Target, gamma subunit of a bacterial 2-oxoacid:ferredoxin oxidoreductase (possibly one domain of it): MTKEVIVAGFGGQGIVSSGIILAYAGMFEDRHVTFFPSYGAEMRGGTANCSVVISSSPVASPIVAEPDVLIIMNEPSLLRFEPRLKPNGLLLYNKTLIKSEPKRSDITIIPVPANAIAEELGQGRIANMVMLGVLAKKTGILQLATLKKAQRIRYKKASEEQLSLNDQALERGYSFL
Starting binder, a 76-residue three-helix minibinder: SRIEEFEEFVEVLDEFEPALKELEEKGSGLEEIEEELEDFEDDFPVALFFDPDPEFLKEVQAILKALIKELEKHLQ

Computed backbone of the complex, before any changes:
Amino acid sequence: MTKEVIVAGFGGQGIVSSGIILAYAGMFEDRHVTFFPSYGAEMRGGTANCSVVISSSPVASPIVAEPDVLIIMNEPSLLRFEPRLKPNGLLLYNKTLIKSEPKRSDITIIPVPANAIAEELGQGRIANMVMLGVLAKKTGILQLATLKKAQRIRYKKASEEQLSLNDQALERGYSFL
Amino acid sequence: SRIEEFEEFVEVLDEFEPALKELEEKGSGLEEIEEELEDFEDDFPVALFFDPDPEFLKEVQAILKALIKELEKHLQ
């Protein structure tokens, strides 16, 4: 089983951290994992993206030309990455911040009110955790418990209060479906 | 372990990203290092596999650290 994931949005939306968390989680579940953050031409638009491959087989390249899953946090990234998604792929997008409708009819589209959910928990910056929870539920590629462990490693210097909020955001994303 | 190797790499990324963001916010010096950034990104896709070669991962870390020093030269 192989899943090629792109996470994309603005730099302040935890895009690279989401990729790091996915990579840790894949390693904790004894998978083959690649991780590739991209900073090139996207820097001028304030966007970021990160590619993660999680596989039970060896991975030949960290470059993801046609992802299986997109996690999209802003409008520019939706426009850029939607065309690249594989047929029958999964598009998770943050409908709180993205007003455009996705155009593909050959994919599974899940609008997630990620920022609205994060604000209910008291902190909009954890919207990326909500999206990772949805990913876990919808795909089953990673367990929710493993994502909780992974985010605690990623943010090991954070307070227990912050770590607990991240866990709750993951849980809310997981139960959203 | 690959987890320890990855964690060391993440520590370098955590140093790199704020420096890059600060340079972008200043609006100067970015053009002078764009070629080095593009070269880094062209080399980076080979960097991280499941059981990354520790020597290759160290090479990528060294390139990234050198790039951080170039960024810092342009921040003032």

The enzyme family couples the oxidation of 2-oxoacids to the reduction of ferredoxin. Nothing described here was tested at the bench: the structures, and every effect on binding, are a model's predictions.

The site on the target combines a greasy groove with a charged rim. Target helix residues Val16, Ile20, Ala23, Tyr24 and Met27 form one wall, and the strand from His32 to Pro37 runs beside them. Target Tyr39 offers a broad aromatic face next to Met43, while Arg44, Arg154 and Lys156 supply positive charge around the edge.

In the starting model, binder helix 1 did most of the work. Its Phe6 sat among target Ile20, Ala23, Tyr24, Met27 and Phe35, with Ile3, Val10 and Leu13 extending the nonpolar surface. Binder Arg2 hydrogen-bonded to the backbone of target Met27 and Arg31, and binder Glu7 and Asp14 formed salt bridges with target Lys156 and Arg154. Binder helix 2 added Glu34, paired with target Arg44, and Glu41, beside target Tyr39. The loop after helix 2 placed binder Phe50 against target His32, Val33 and Val59. Each candidate below changed the best design so far, and was compared with it.

The first candidate carried Phe50Leu, in the loop after helix 2. It was predicted to leave binding about the same, and the starting design was kept. Phe50 had touched target His32, Val33 and Val59 and shared a backbone-to-backbone hydrogen bond with Val33. Leu50 rested instead on target Val33, Thr34 and Phe35, without that hydrogen bond, while the neighboring binder Asp51 came against His32. Leucine is smaller than phenylalanine but still nonpolar, which may be why one set of contacts could stand in for the other.

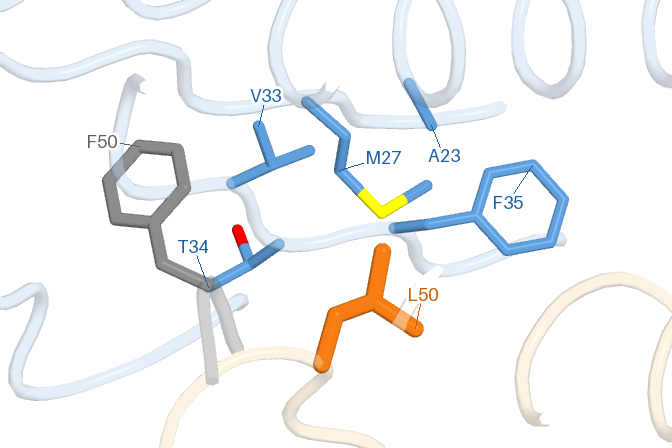
Close-up of Phe50Leu, the old binder laid onto the new pose, with the old side chain in gray, the new one in orange and target residues Ala23, Met27, Val33, Thr34 and Phe35 in blue. In every panel, a dashed line is a polar contact in that particular model; the text goes by what most predictions agree on, which may be fewer bonds.

Next came Phe44Met, near the end of helix 2. No clear change in binding was predicted, so the starting design again stood. Phe44 had made no lasting contact with the target, whereas Met44 reached target Phe36 and Pro37. Methionine is nonpolar and suits such neighbors, but the added contacts were apparently worth little in this setting.

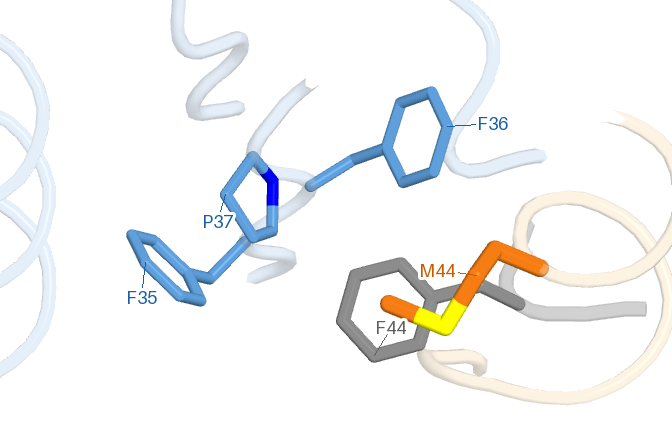
Close-up of Phe44Met, with target residues Phe35, Phe36 and Pro37 drawn.

Another candidate combined Pro45Ala and Leu48Gly, both at the end of helix 2, with Phe50Leu. It was predicted to improve binding plainly, and became the best design so far. Pro45 had touched target Phe36 and Ile63; Ala45 kept only Ile63. Leu48 had grazed Phe35 and Pro62, and Gly48 merely grazed Pro62. Leu50 now lay against target Thr34, and binder Asp51 again met His32. The count of contacts therefore does not explain the gain. Phe50Leu alone had made no clear difference, so the benefit probably needed one or both of the other substitutions; a less bulky helix end may have let the loop settle better.

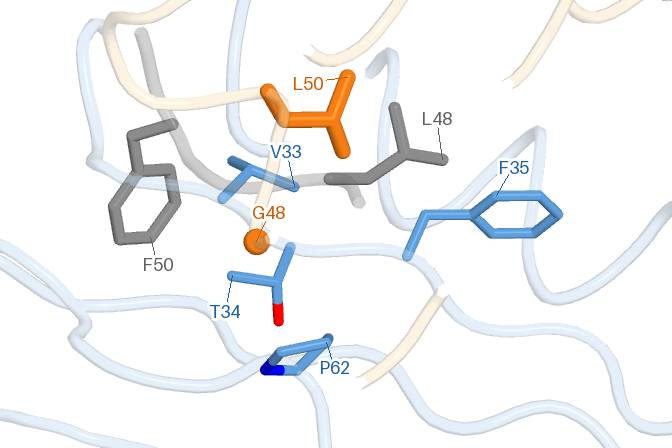
Close-up of Phe50Leu and Leu48Gly, the old binder laid onto the new pose, with target residues Val33, Thr34, Phe35 and Pro62 drawn.

With those three substitutions in place, a candidate added Phe6Val in helix 1 and Phe49Trp in the loop. Binding was predicted to be severely impaired, and the pair was dropped. Before the change, Phe6 filled the pocket formed by target Ile20, Ala23, Tyr24, Met27 and Phe35, and Phe49 touched Thr34, Phe35 and Pro62. The model did not settle on a trustworthy arrangement for the new complex, so its contacts cannot be read. Valine is much smaller than phenylalanine and may have left the pocket underfilled, though the share owed to Trp49 is unknown.

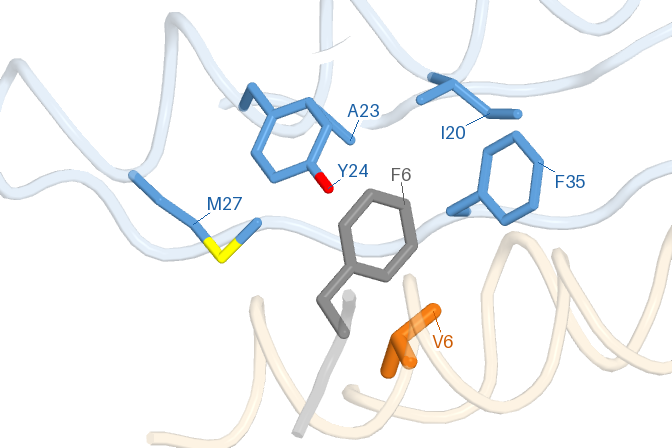
Close-up of Phe6Val, the variant laid onto the earlier design's pose, with target residues Ile20, Ala23, Tyr24, Met27 and Phe35 drawn.

The following candidate paired Glu41Asn in helix 2 with Phe49Asn in the loop. This was predicted to improve binding, again plainly, and both substitutions were carried forward. Glu41 had hydrogen-bonded to target Ser38 and to the backbone of Tyr39 and Gly40. Asn41 kept the bond to the Tyr39 backbone and lay against the Tyr39 ring. At position 49, the aromatic contacts with target Phe35 and Pro62 were given up, while Asn49 stayed on Thr34 and hydrogen-bonded to the backbone of Val59. Nearby, binder Gly48 gained a backbone-to-backbone hydrogen bond with Phe35, and Leu50 reached Met27. Asparagine is polar and uncharged, a reasonable match for exposed target backbone, but the two substitutions were not tested apart.

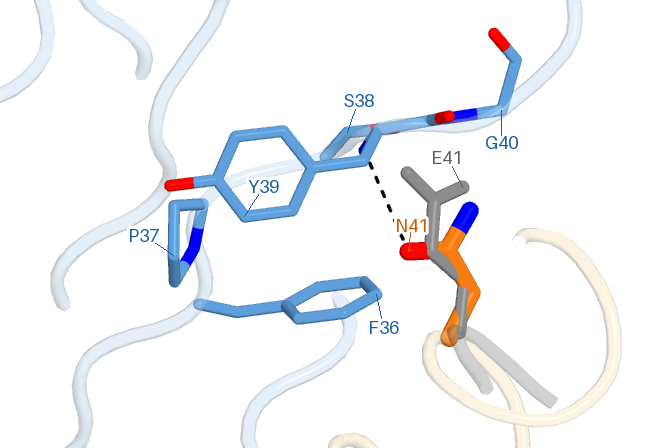
Close-up of Glu41Asn, with target residues Phe36, Pro37, Ser38, Tyr39 and Gly40 drawn.

Phe6Tyr and Gly48Tyr were then tried together. The pair was predicted to impair binding, and the best design so far did not change. Tyr6 touched the same five target residues as Phe6 had. At position 48, the backbone hydrogen bond with target Phe35 disappeared and the new ring lay on Thr34. Binder Asn49 lost its contacts with Thr34 and the Val59 backbone, and Leu50 lost Met27. The bulk of Tyr48 may have disturbed this closely fitted loop, although a cost from the added hydroxyl of Tyr6 cannot be excluded.

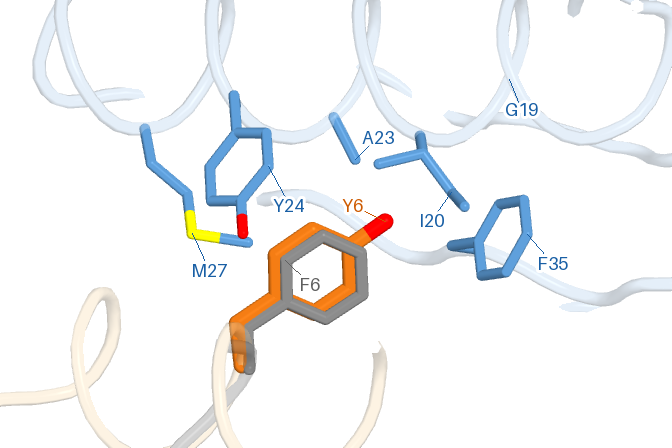
Close-up of Phe6Tyr, with target residues Gly19, Ile20, Ala23, Tyr24, Met27 and Phe35 drawn.

Three helix 1 substitutions followed in one candidate: Arg2Lys, Phe16Val and Glu17Phe. Together they were predicted to impair binding greatly, and none was kept. Lys2 only grazed target Met27 and lost the hydrogen bonds Arg2 had made to the backbone of Met27 and Arg31. Val16 no longer held on to target Tyr39. Phe17 gained Pro37 beside Val16 and Tyr39, but gave up Glu17's hydrogen bond to Tyr39. The salt bridge between binder Glu7 and target Lys156 was lost as well. More nonpolar surface at position 17 evidently did not make up for the whole set of losses, which may lie largely in the polar contacts.

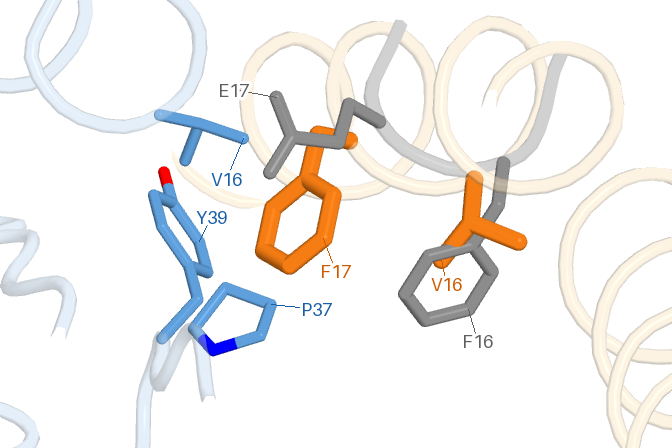
Close-up of Glu17Phe and Phe16Val, with target residues Val16, Pro37 and Tyr39 drawn.

Phe6Val returned in a candidate that also carried Phe16Trp and Asn49Ser. A large loss of binding was predicted, and the earlier design was retained. Phe6 had occupied its five-residue pocket, Phe16 had covered target Tyr39, and Asn49 had met Thr34 and the Val59 backbone. As with the earlier Val6 candidate, no reliable arrangement emerged, so the new contacts are unknown. Loss of side-chain volume at position 6 is a plausible shared cause, but neither candidate tested it alone.

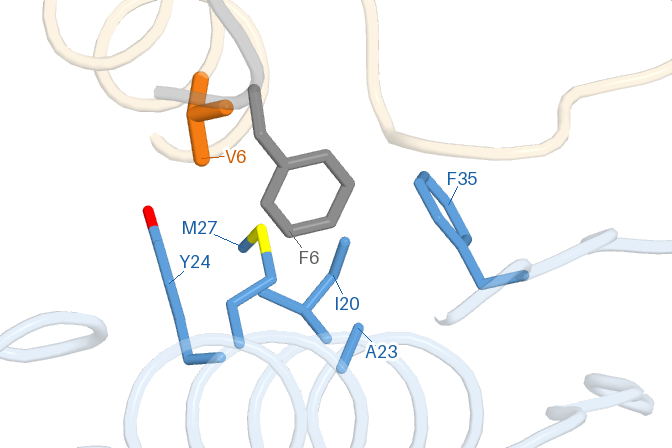
Close-up of Phe6Val, with target residues Ile20, Ala23, Tyr24, Met27 and Phe35 drawn.

A further candidate joined Phe9Leu in helix 1 to Asn41Val and Ala45Val in helix 2. It was predicted to impair binding severely and was set aside. Phe9 had only brushed target Phe35, and Leu9 made no lasting contact. Val41 lost both the hydrogen bond to the Tyr39 backbone and the contact with its ring, and merely skimmed Phe36. Val45 kept Ile63 and added Phe36. The backbone hydrogen bond between binder Gly48 and target Phe35 also vanished. A valine side chain cannot hydrogen-bond, which may account for part of the damage at position 41.

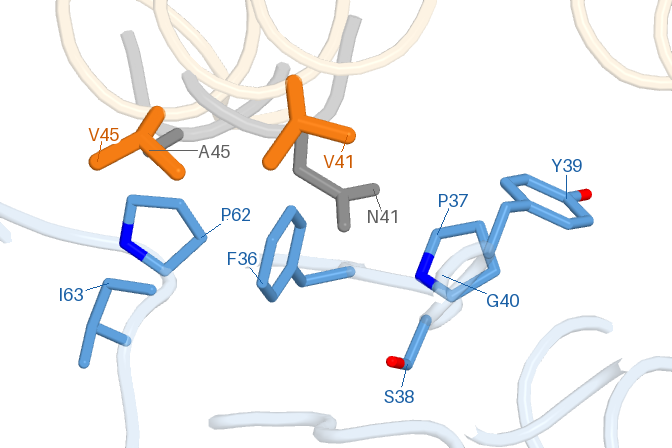
Close-up of Ala45Val and Asn41Val, with target residues Phe36, Pro37, Ser38, Tyr39, Gly40, Pro62 and Ile63 drawn.

Glu17Pro and Glu24Val, both in helix 1, made up the next candidate. The prediction was a large impairment of binding, and the best design so far remained in place. Glu17 had touched target Val16 and hydrogen-bonded to Tyr39, and Glu24 had hydrogen-bonded to the backbone of target Gly46. Neither replacement kept a lasting contact, and binder Leu20 lost its hold on Tyr39. Proline commonly disrupts helices, so Pro17 may have disturbed more than its own position.

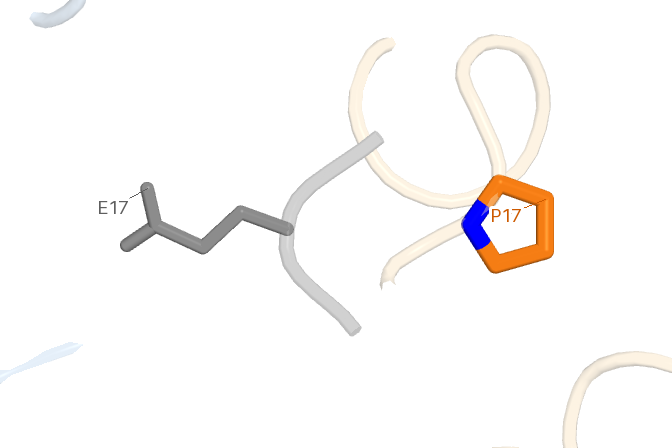
Close-up of Glu17Pro, the old binder laid onto the new pose, with no target residue close enough to be drawn.

Phe44Met was now tested again, by itself, in the improved background. This time it was predicted to improve binding plainly, and Met44 was carried forward. Phe44 had come to rest on target Phe36 and its neighbors Phe35 and Pro37, whereas Met44 touched only Phe36. The contacts do not explain why fewer of them should be better. The same substitution had made no clear difference in the starting design, so its value seems to depend on the residues around it.

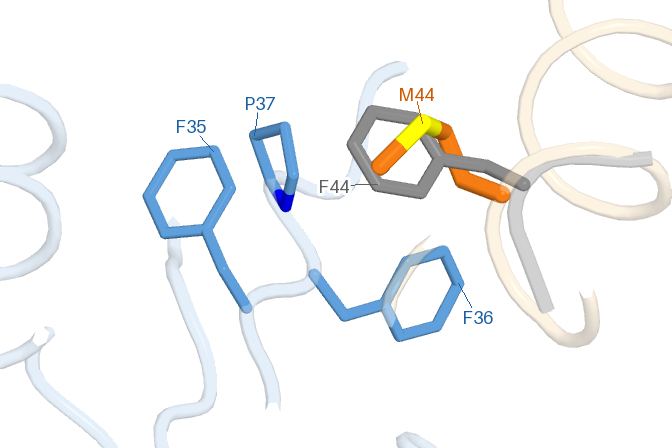
Close-up of Phe44Met, with target residues Phe35, Phe36 and Pro37 drawn.

Ser28Val, in the loop between helices 1 and 2, was tested alone. It was predicted to impair binding, and serine was retained. Neither side chain made a lasting contact with the target, and binder Met44 even gained one with Phe35. Nothing at the interface accounts for the loss.

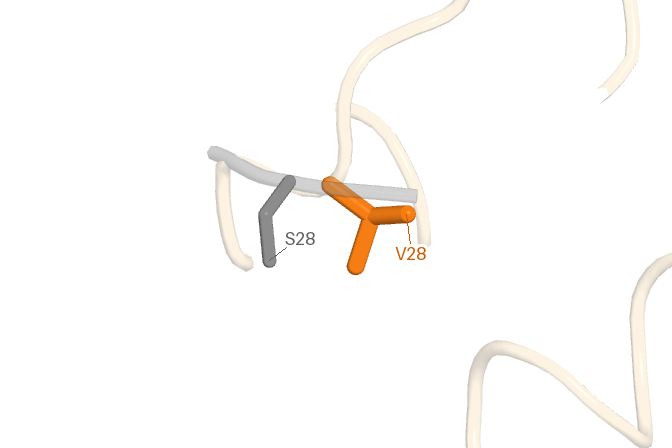
Close-up of Ser28Val, with no target residue close enough to be drawn.

The candidate after that combined Phe9His, Asp14Glu and Asn41His. Binding was predicted to be greatly impaired, and all three were dropped. Glu14 preserved the salt bridge with target Arg154, so loss of that pairing is not the explanation. His9 lost Phe9's light touch on Phe35. His41 stayed against Phe36 and reached Ser38, but lost the Tyr39 ring and the hydrogen bond to its backbone. That lost bond may have contributed, though the three substitutions cannot be separated.

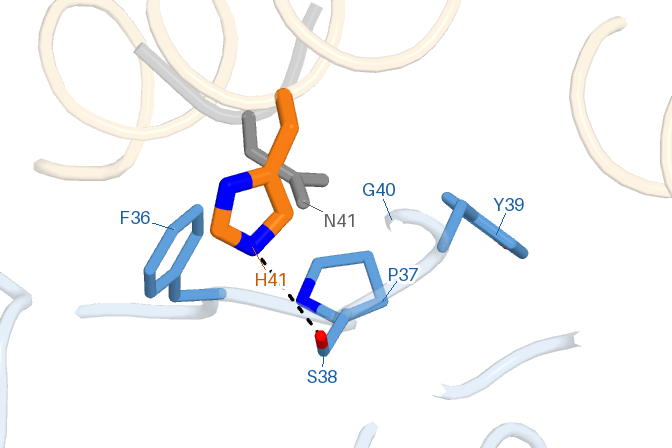
Close-up of Asn41His, with target residues Phe36, Pro37, Ser38, Tyr39 and Gly40 drawn.

In helix 3, away from the target, Glu59Ala was tried alone. It too was predicted to impair binding, and Glu59 stayed. Neither residue made a lasting contact, so the interface offers no reason for the result.

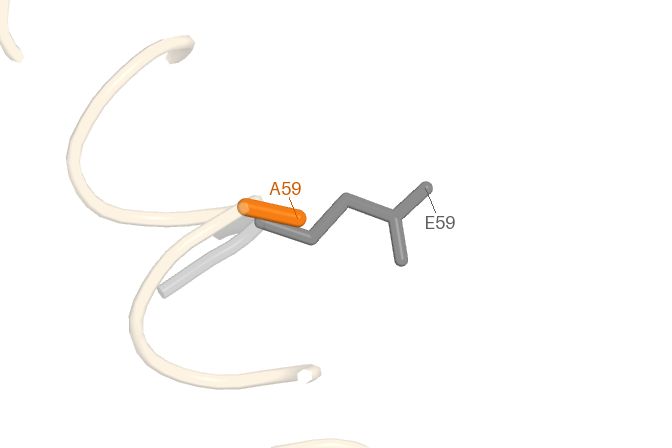
Close-up of Glu59Ala, with no target residue close enough to be drawn.

Phe40Leu in helix 2 was next combined with Asp51Glu in the loop. The pair was predicted to impair binding and was not adopted. Leu40 still covered target Tyr39. Glu51 remained against His32 but lost the hydrogen bond that Asp51 had made to it. Farther away, the salt bridge between binder Glu11 and target Lys156 was lost. Glutamate has the same charge as aspartate but is longer, and that extra length may have fitted poorly beside His32.

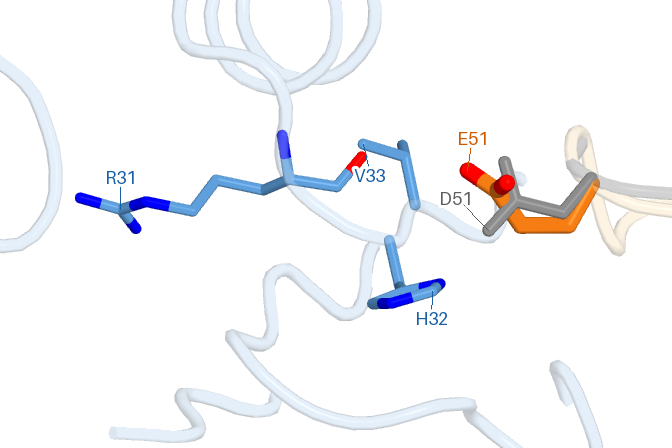
Close-up of Asp51Glu, with target residues Arg31, His32 and Val33 drawn.

Glu34Gln in helix 2 and Asp51Arg in the loop came together in another candidate. A large impairment of binding was predicted, leaving the best design so far untouched. Gln34 lay on target Ala41 and no longer paired with Arg44. Arg51 lost all lasting contact with His32, and the salt bridges from binder Glu7 and Glu11 to Lys156 were also gone. Removing negative charge from a binder that faces several basic target residues is a likely contributor.

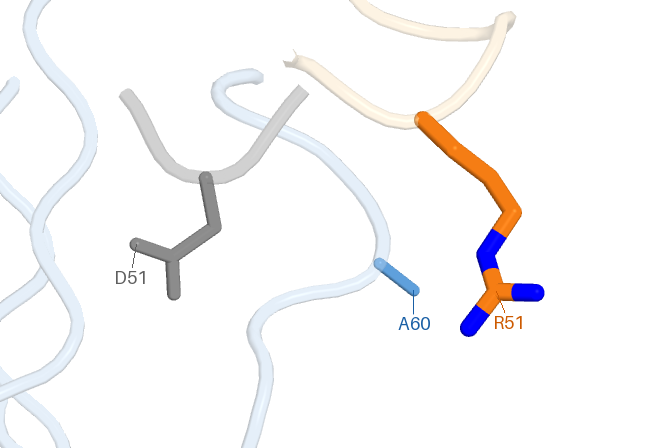
Close-up of Asp51Arg, the old binder laid onto the new pose, with target residue Ala60 drawn.

Leu13Arg in helix 1 was then paired with Met44Gly in helix 2. The two were predicted to impair binding severely, and neither was kept. Leu13 had rested on target Phe35 and Tyr39. Arg13 touched Val16 and Tyr39 and hydrogen-bonded to the backbone of Ser38, but lost Phe35. Gly44 gave up Phe36 and only brushed Ile63, while binder Glu17 lost its hydrogen bond to Tyr39. Putting a charge in a greasy patch and removing a nonpolar side chain may both have cost binding.

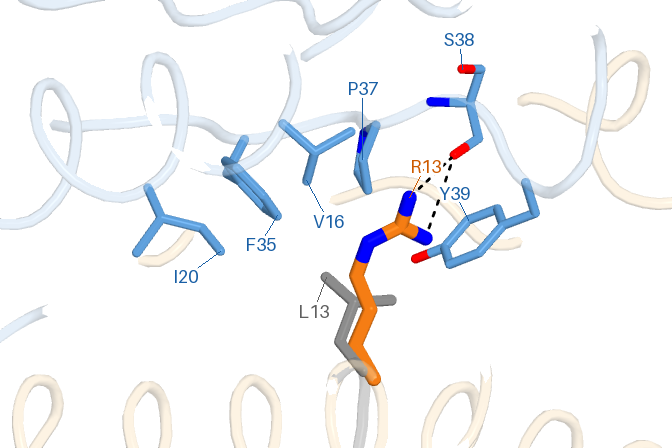
Close-up of Leu13Arg, with target residues Val16, Ile20, Phe35, Pro37, Ser38 and Tyr39 drawn.

Phe9Tyr and Glu17Asp, both in helix 1, were also tested as a pair. They were predicted to impair binding, and the design without them was retained. Tyr9 made firmer contact with target Phe35 than Phe9 had. Asp17 kept the hydrogen bond to Tyr39 but no longer reached Val16, and the salt bridge between binder Glu11 and Lys156 was lost. The shorter acid at position 17 may have been part of the cost.

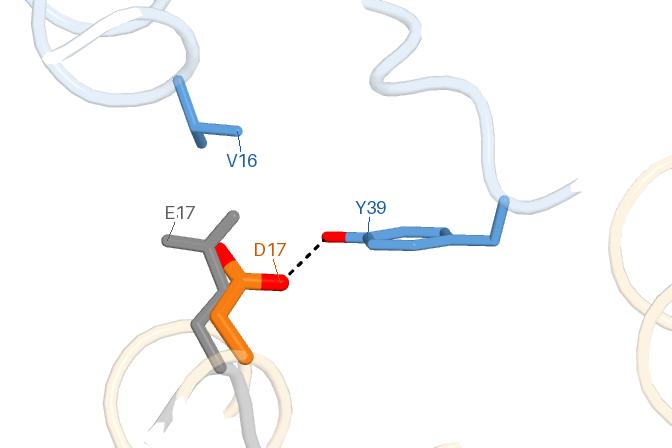
Close-up of Glu17Asp, with target residues Val16 and Tyr39 drawn.

The overall best was therefore the design carrying Glu41Asn, Phe44Met, Pro45Ala, Leu48Gly, Phe49Asn and Phe50Leu, predicted to bind far better than the starting binder.

Final design: SRIEEFEEFVEVLDEFEPALKELEEKGSGLEEIEEELEDFNDDMAVAGNLDPDPEFLKEVQAILKALIKELEKHLQ

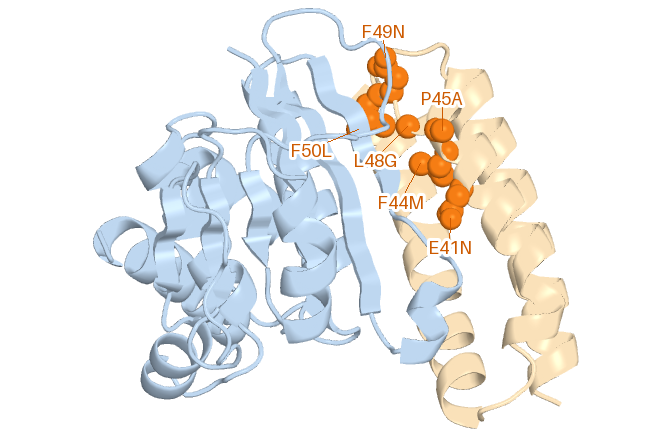
The whole final complex, with the target in pale blue, the binder in pale orange and the side chains that differ from the start shown as orange spheres.

Taken together, the predictions favor a binder whose first helix fills the groove with nonpolar side chains and meets the rim with acidic ones. Position 6 appears to want phenylalanine: both candidates with valine there were predicted to lose heavily, and the one with tyrosine lost plainly, though always alongside other substitutions. Ile3, Val10 and Leu13 continue this surface; only Leu13 was varied, and arginine there came with a large loss. Phe16 covers target Tyr39, and neither valine nor tryptophan appeared in a successful combination.

The polar positions seem just as demanding. Arg2 is best left as arginine, since lysine lost its hydrogen bonds. Glutamate is favored at position 17, where phenylalanine, proline and aspartate all accompanied losses. Glu7, Glu11, Asp14 and Glu34 answer the target's basic residues and are worth keeping acidic, although Glu7 and Glu11 were never varied themselves.

The end of helix 2 and the loop after it favor small or flexible side chains and well-placed polar ones: Asn41 for the Tyr39 backbone, Met44 on Phe36, Ala45 by Ile63, Gly48 close to the strand, Asn49 for the Val59 backbone, Leu50 against the nonpolar strand and Asp51 for His32. Most of these preferences rest on combined substitutions, so their separate contributions remain uncertain.

What the predictions advise against is shrinking Phe6, placing proline in helix 1, putting bulk at position 48, or reversing the charge at position 51. They also caution against treating residues outside the interface as free to change, since Ser28Val and Glu59Ala were each predicted to impair binding without any contact to explain it.